User: A leucine on a helix, with a tyrosine beside it and charged residues around it, marks a site on the reactive intermediate/imine deaminase from Asticcacaulis. How does this 63-residue minibinder meet it?

Target: MAPTSTTDIAYWPYDFDLPASEAVSTGGILHLSGHIGDDDDGNVPDTLAEQTEQMMRNVAASLKTVGATFDDVFKCRLMLTDIGRLEEVFEIYRLYFKPLCLPVCTTFGISALAYGAQVEIEVSLKNVK

Starting binder: GRSLVRAEVLEEDPETGRATARVELVYGKAEIGDIVEVDLADAVPWPDDDDADARWAIVWVDD

Co-folded model of the target and the binder:
């Protein structure tokens, strides 16, 4: 059996100078870089609820850039600086998915996130056209 | 305060982008079933498709 090699990785770059891609696809799966709840000025809201809404809004914008919607998302990873507040994050997060089509989700606590964020999400989706 | 709602768009004014919507899910004090007026320009649409049979918006509303 001969090995199969693919060189076709698609990259969606950021518009700004960051050492990461906004999205990368390979093998029919599209991976987004992590999102926090920063606004266009790079500020995060004061409250976890507002940060979570802004974070999901930022995910929606990235999904639109790649021609996808939340229905295409099959996996999320949620990182919280205070894991005891996960229920509050989920109460907002669940608004963005159909009830019978929730993605798989791993959640965990971490010591800090960029820009003083309290929550970050990593999203993987089916590659769409 | 404010509530974050997912609401089904009922009637939209295409000239202004304002719409009435019925609340289906809530984070906050707003109640399921409330009719709210929303600015679709400030909302996350769901599904993200203008041709869907039903349209929903995710948006902050005053409560």

Expert: That leucine is the target's Leu95, and the binder's strands reach it with Leu4, Arg6, Leu25 and Ile58. Binder Tyr27, Trp46 and Trp60 cover the neighboring surface. All structures and binding outcomes here come from computation, and none has been measured.

User: Each step modifies the parent, the best design so far. In the binder's first two strands, Leu4 touches target Glu53, Ile92 and Leu95, and Leu25 touches Leu95. What does L4Q/L25I do?

Expert: Predicted affinity decreases sharply, and no reliable binding arrangement emerges. Polar glutamine may suit the hydrophobic patch poorly, and isoleucine branches differently from leucine, so either could be responsible. The parent stays.

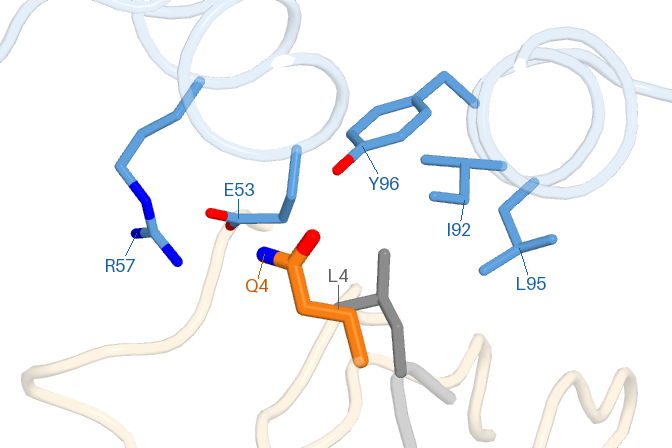
L4Q laid onto the parent's pose near target Glu53, Ile92 and Leu95, with the old side chain gray, the new one orange and target residues blue. Dashes in these pictures mark polar contacts in a single prediction; the description keeps to bonds found in a majority of the models.

User: Binder Tyr27, in strand 2, lies against target Ala49, Glu88, Glu91 and Ile92 and hydrogen-bonds to Glu88. What about Y27L?

Expert: It brings a large decrease in predicted affinity and is dropped. The binder's placement becomes uncertain, probably because leucine has neither the ring's broad surface nor its hydroxyl.

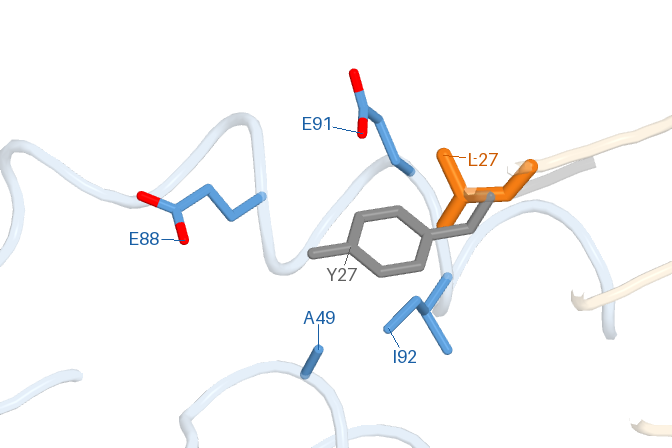
Y27L beside target Ala49, Glu88, Glu91 and Ile92.

User: L4E/I58K changes binder Leu4 again, along with Ile58, which rests on target Leu95 and Tyr96 from strand 5. What happens?

Expert: Predicted affinity decreases steeply, with no dependable pose, so the parent stands. Burying charges against hydrophobic side chains is likely costly, though the two effects cannot be separated.

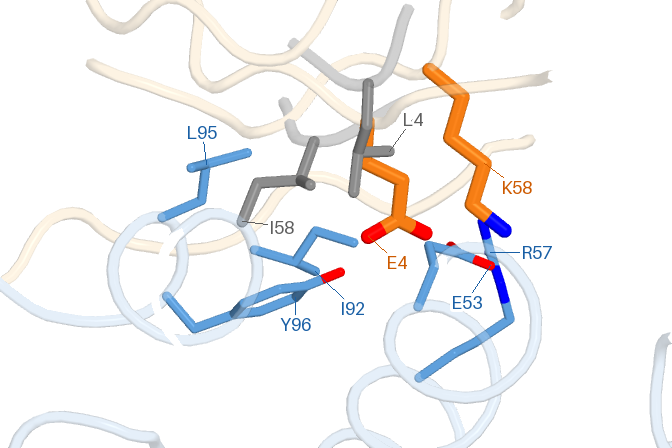
L4E/I58K laid onto the parent's pose near target Glu53, Ile92, Leu95 and Tyr96.

User: Binder Arg2, in strand 1, forms a salt bridge with target Glu50. Binder Trp46, in strand 4, touches target Tyr96, Phe97 and Lys98 and hydrogen-bonds to the Tyr96 backbone. How does R2S/W46F fare?

Expert: Predicted affinity is essentially unchanged, and the parent is retained. The salt bridge and hydrogen bond disappear, as does binder Trp60's contact with target Glu50, but phenylalanine touches the same residues as tryptophan. Aromatic packing may matter more here than those polar links.

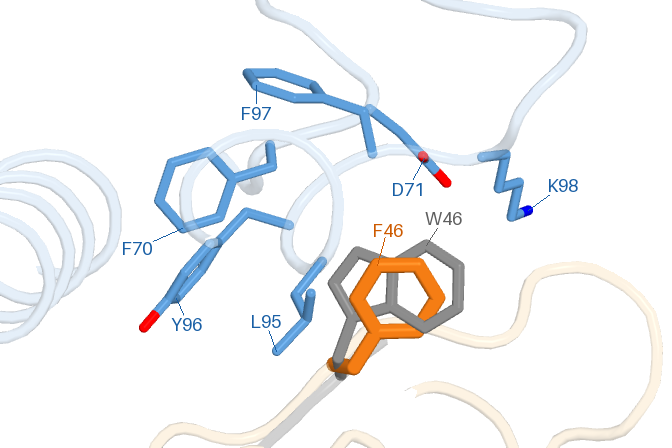
W46F beside target Tyr96, Phe97 and Lys98.

User: From strand 1, binder Arg6 leans on target Leu95 and hydrogen-bonds to the backbone of Leu95 and Phe97. What follows from R6L?

Expert: Predicted affinity decreases greatly, and the substitution is discarded. No trustworthy complex is modelled. Leucine's side chain cannot donate hydrogen bonds, which suggests that arginine's hold on the target backbone helps position the binder.

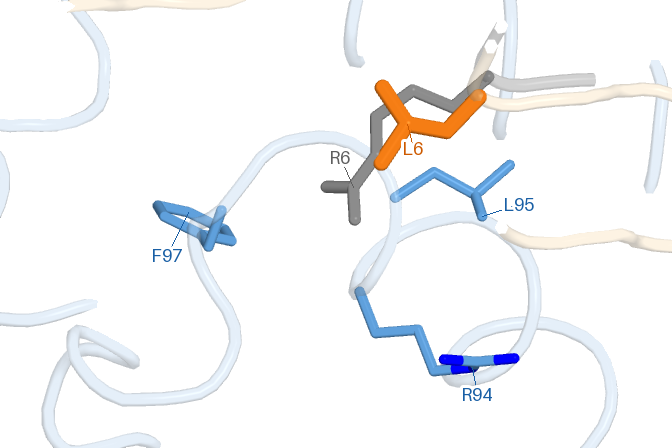
R6L near target Arg94, Leu95 and Phe97.

User: And L25V alone, where the binder's leucine touches target Leu95?

Expert: Predicted affinity decreases, so the parent is unchanged. The pose is uncertain, but valine is shorter and branches close to the backbone, so it may fall short of the target.

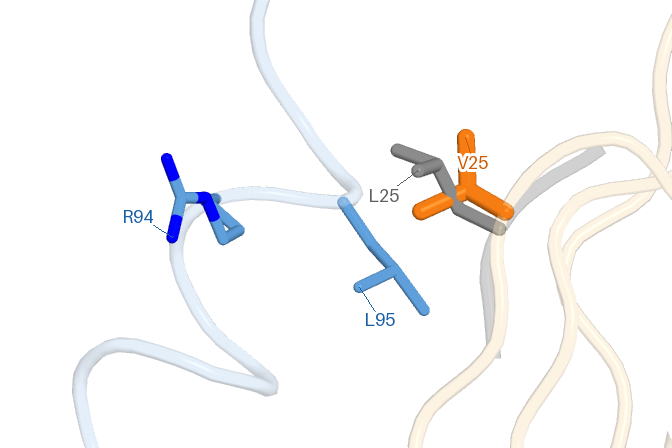
L25V beside target Arg94 and Leu95.

User: What does I58T do to the binder's contact with target Leu95 and Tyr96?

Expert: Predicted affinity decreases sharply, and isoleucine stays. The new contacts cannot be placed reliably. Threonine keeps the branching but is smaller and polar, so this spot appears to need hydrophobic bulk.

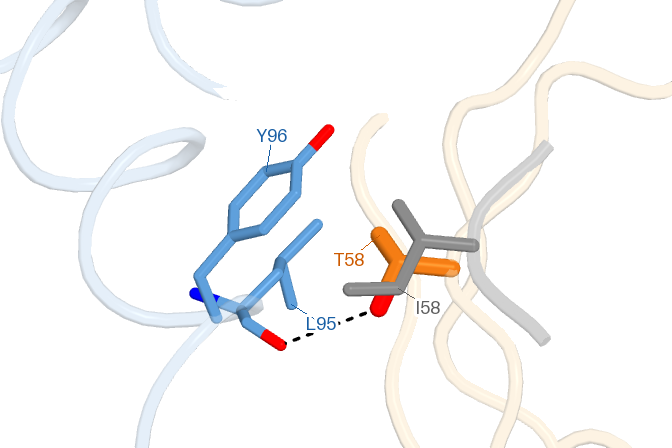
I58T beside target Leu95 and Tyr96.

User: Binder Ala57, also in strand 5, has no consistent target contact. What comes of A57V?

Expert: Predicted affinity increases, and this becomes the parent. Valine makes no consistent contact either, so the interface does not explain the gain. Its preference for strands might steady the fold beside binder Ile58.

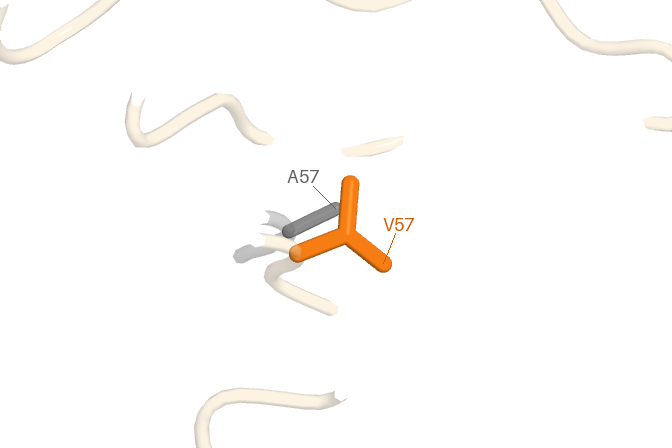
A57V, with no target residue close enough to draw.

User: L4F/D48Q replaces binder Leu4, against target Glu53, Ile92 and Leu95, and binder Asp48, a loop residue that grazes target Lys98. What is the result?

Expert: There is a large decrease in predicted affinity, and neither substitution is kept. No clear pose emerges. Phenylalanine may be too bulky for the space, although the loop change could contribute.

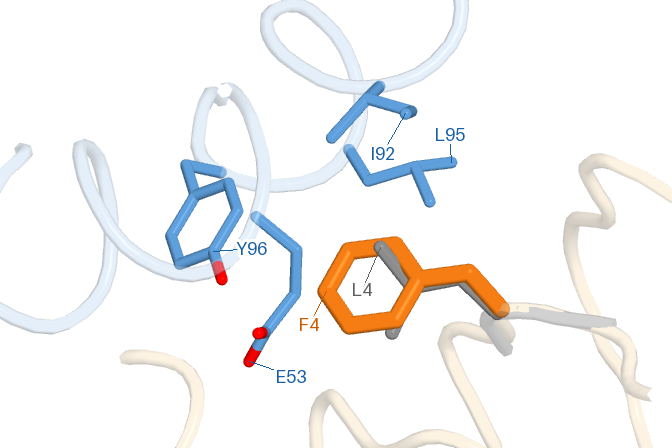
L4F among target Glu53, Ile92, Leu95 and Tyr96.

User: Binder Ala43, in a loop, just brushes target Arg57, while binder Ile58 sits on target Leu95 and Tyr96. How about A43F/I58V?

Expert: Predicted affinity decreases, and the pair is set aside. Binder Phe43 finds no lasting contact, while Val58 keeps isoleucine's partners. Binder Arg6 and Trp56 gain packing on target Leu95 and Tyr96 respectively, but binder Val44 loses target Arg57, and binder Trp46 loses its packing and hydrogen bond with Tyr96. Either substitution may have shifted strand 4.

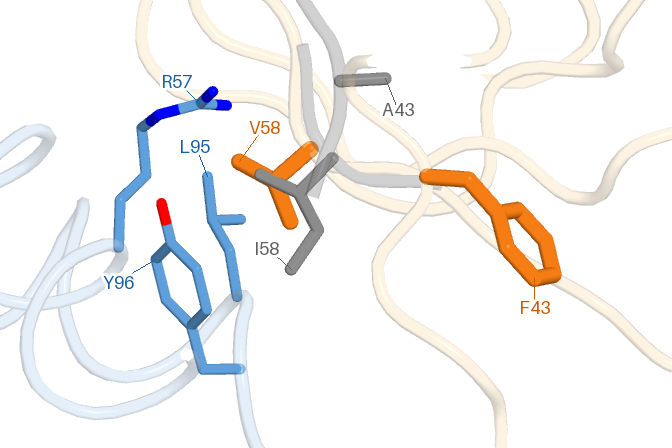
A43F/I58V with target Arg57, Leu95 and Tyr96.

User: In a binder loop, Asp49 forms a salt bridge with target Lys98 and lies near the like charge of target Asp71. What does D49S do?

Expert: With this step predicted affinity increases, and D49S joins A57V in the parent. Serine gives up the salt bridge but nestles against target Asp71, hydrogen-bonding through both side chain and backbone. Trading repulsion for hydrogen bonds probably helps, even though binder Asp48 now comes near Asp71.

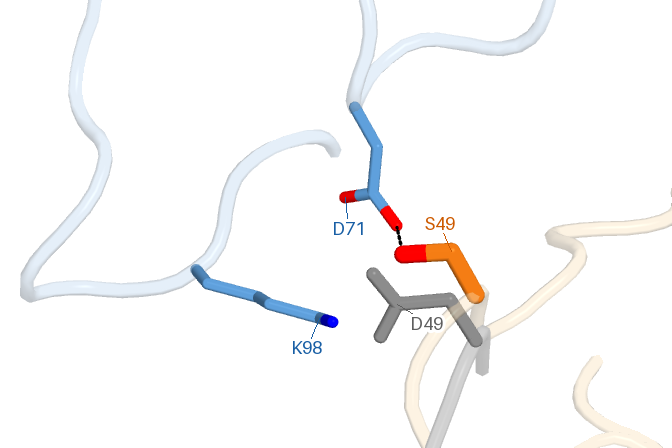
D49S with target Asp71 and Lys98.

User: Binder Arg2 forms a salt bridge with target Glu50, and the binder's loop residue Asp50 forms one with target Lys98. What about R2L/D50P?

Expert: Predicted affinity decreases heavily, leaving no credible pose, and the parent stays. Neither new residue can form a salt bridge. Since losing Arg2 is tolerated in R2S/W46F, suspicion falls on proline removing a charge and constraining the loop, but leucine is not ruled out.

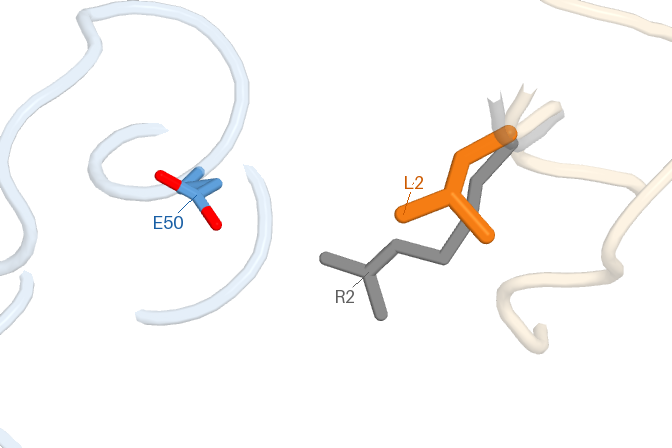
R2L near target Glu50.

User: L25M/A52P alters binder Leu25, on target Leu95, and binder Ala52, a loop residue without a regular target partner. How does it compare?

Expert: Predicted affinity increases, and both are carried forward. Methionine lies against target Arg94 as well as Leu95, while proline stays out of steady contact. A longer, flexible side chain may fit better, consistent with the L25V result, but proline could also help by stiffening its loop.

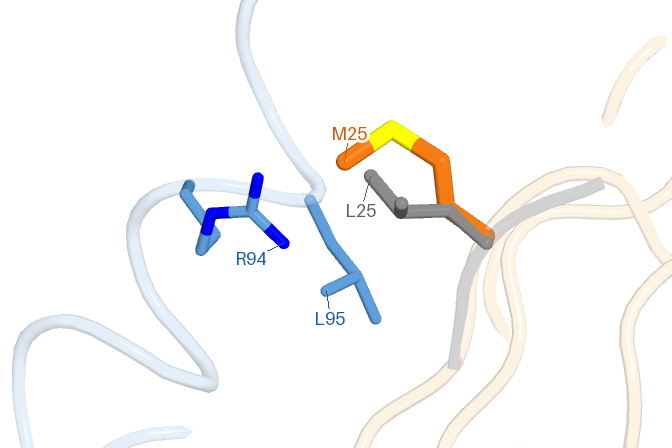
L25M beside target Arg94 and Leu95.

User: Neither binder Pro45, in strand 4, nor binder Ala54, in a loop, holds a contact with the target. What happens with P45V/A54V?

Expert: The pair increases predicted affinity and enters the parent. Neither valine steadily touches the target, but other contacts shift. Binder Arg6, Val44 and Trp46 gain packing on target Leu95, Ala60 and Thr69 respectively. Arg6 loses its hydrogen bond to target Phe97, and Trp46 loses its bond to target Tyr96 and its contact with Lys98. Replacing proline may make the strand more regular, though neither substitution is tested alone.

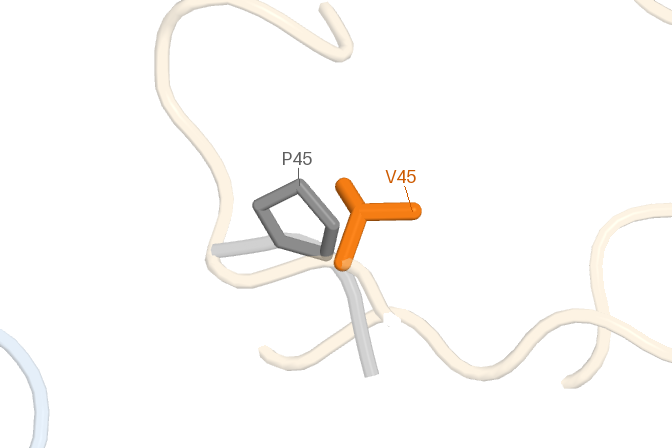
P45V, with no target residue near enough to show.

User: Binder Val26, in strand 2, hydrogen-bonds through its backbone to target Arg94. What is the effect of V26A?

Expert: Predicted affinity holds about level, and the parent keeps valine. Alanine only skims target Arg94 and Leu95, so that hydrogen bond seems to contribute little.

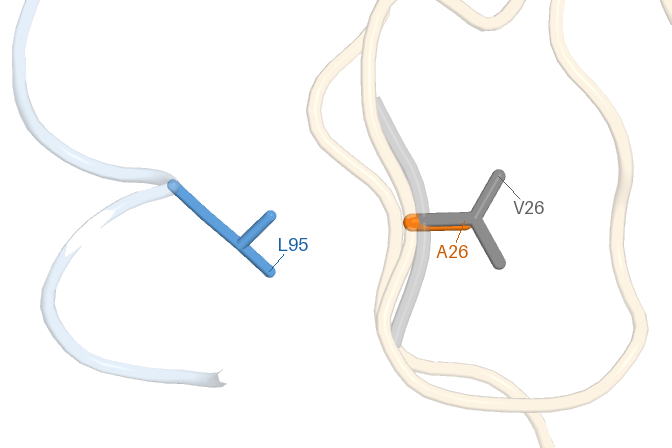
V26A near target Leu95.

User: And A43S, where the binder's alanine lightly touches target Arg57?

Expert: There is no appreciable change in predicted affinity, so alanine remains. Serine touches Arg57 just as lightly, and binder Trp60 gains contact with target Glu50. This loop position is probably too peripheral for a hydroxyl to matter.

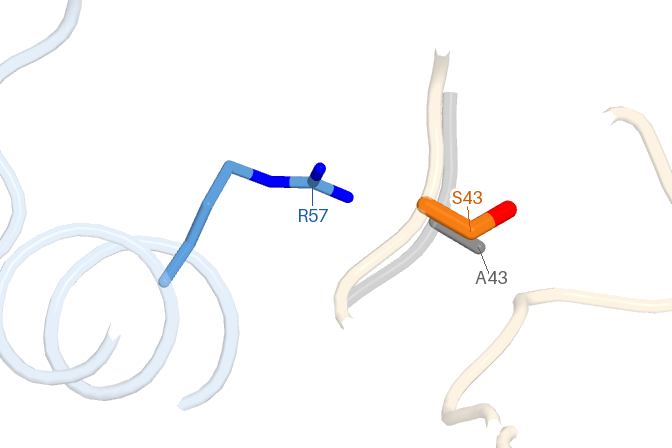
A43S near target Arg57.

User: Binder Val44, in strand 4, rests against target Arg57 and Ala60. What does V44S do?

Expert: Predicted affinity decreases, and valine is kept. Serine hardly reaches either residue, suggesting that valine's methyl groups supply useful nonpolar packing.

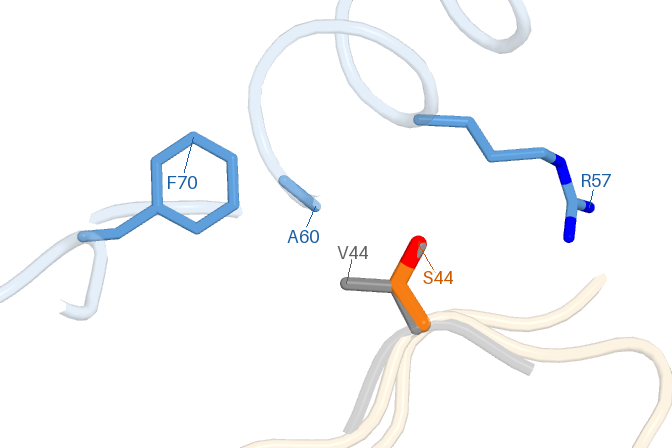
V44S with target Arg57, Ala60 and Phe70.

User: Which design is best overall?

Expert: It is the one carrying L25M/P45V/D49S/A52P/A54V/A57V. Its predicted affinity increases greatly over the starting binder's, and its interface is modelled with confidence.

Final binder: GRSLVRAEVLEEDPETGRATARVEMVYGKAEIGDIVEVDLADAVVWPDSDDPDVRWVIVWVDD

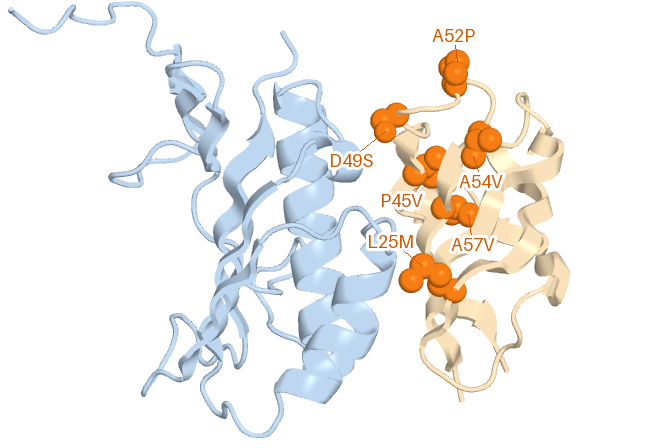
The final complex, with the target pale blue, the binder pale orange and side chains that differ from the start as orange spheres.

User: What does this target want from a binder?

Expert: The predictions favor a hydrophobic cover over target Ile92, Leu95 and Tyr96, built from binder Leu4, Met25, Tyr27 and Ile58. Single substitutions support an aromatic ring at 27, more reach than valine at 25 and a nonpolar side chain at 58. The evidence for Leu4, and for methionine itself, comes only from paired changes.

Around that patch, they favor binder Arg6 bonding to the target backbone, a nonpolar residue at binder position 44, and a small, neutral hydrogen-bonding residue at 49, facing target Asp71. Binder position 46 appears to accept either tryptophan or phenylalanine, and Asp50 may be worth keeping opposite target Lys98. Strand-friendly residues without direct contacts, such as binder Val57, can also help.

The predictions disfavor polar or charged side chains in the hydrophobic cover, shorter side chains at binder positions 6, 25, 27 and 44, and an aspartate at 49 beside the target's own.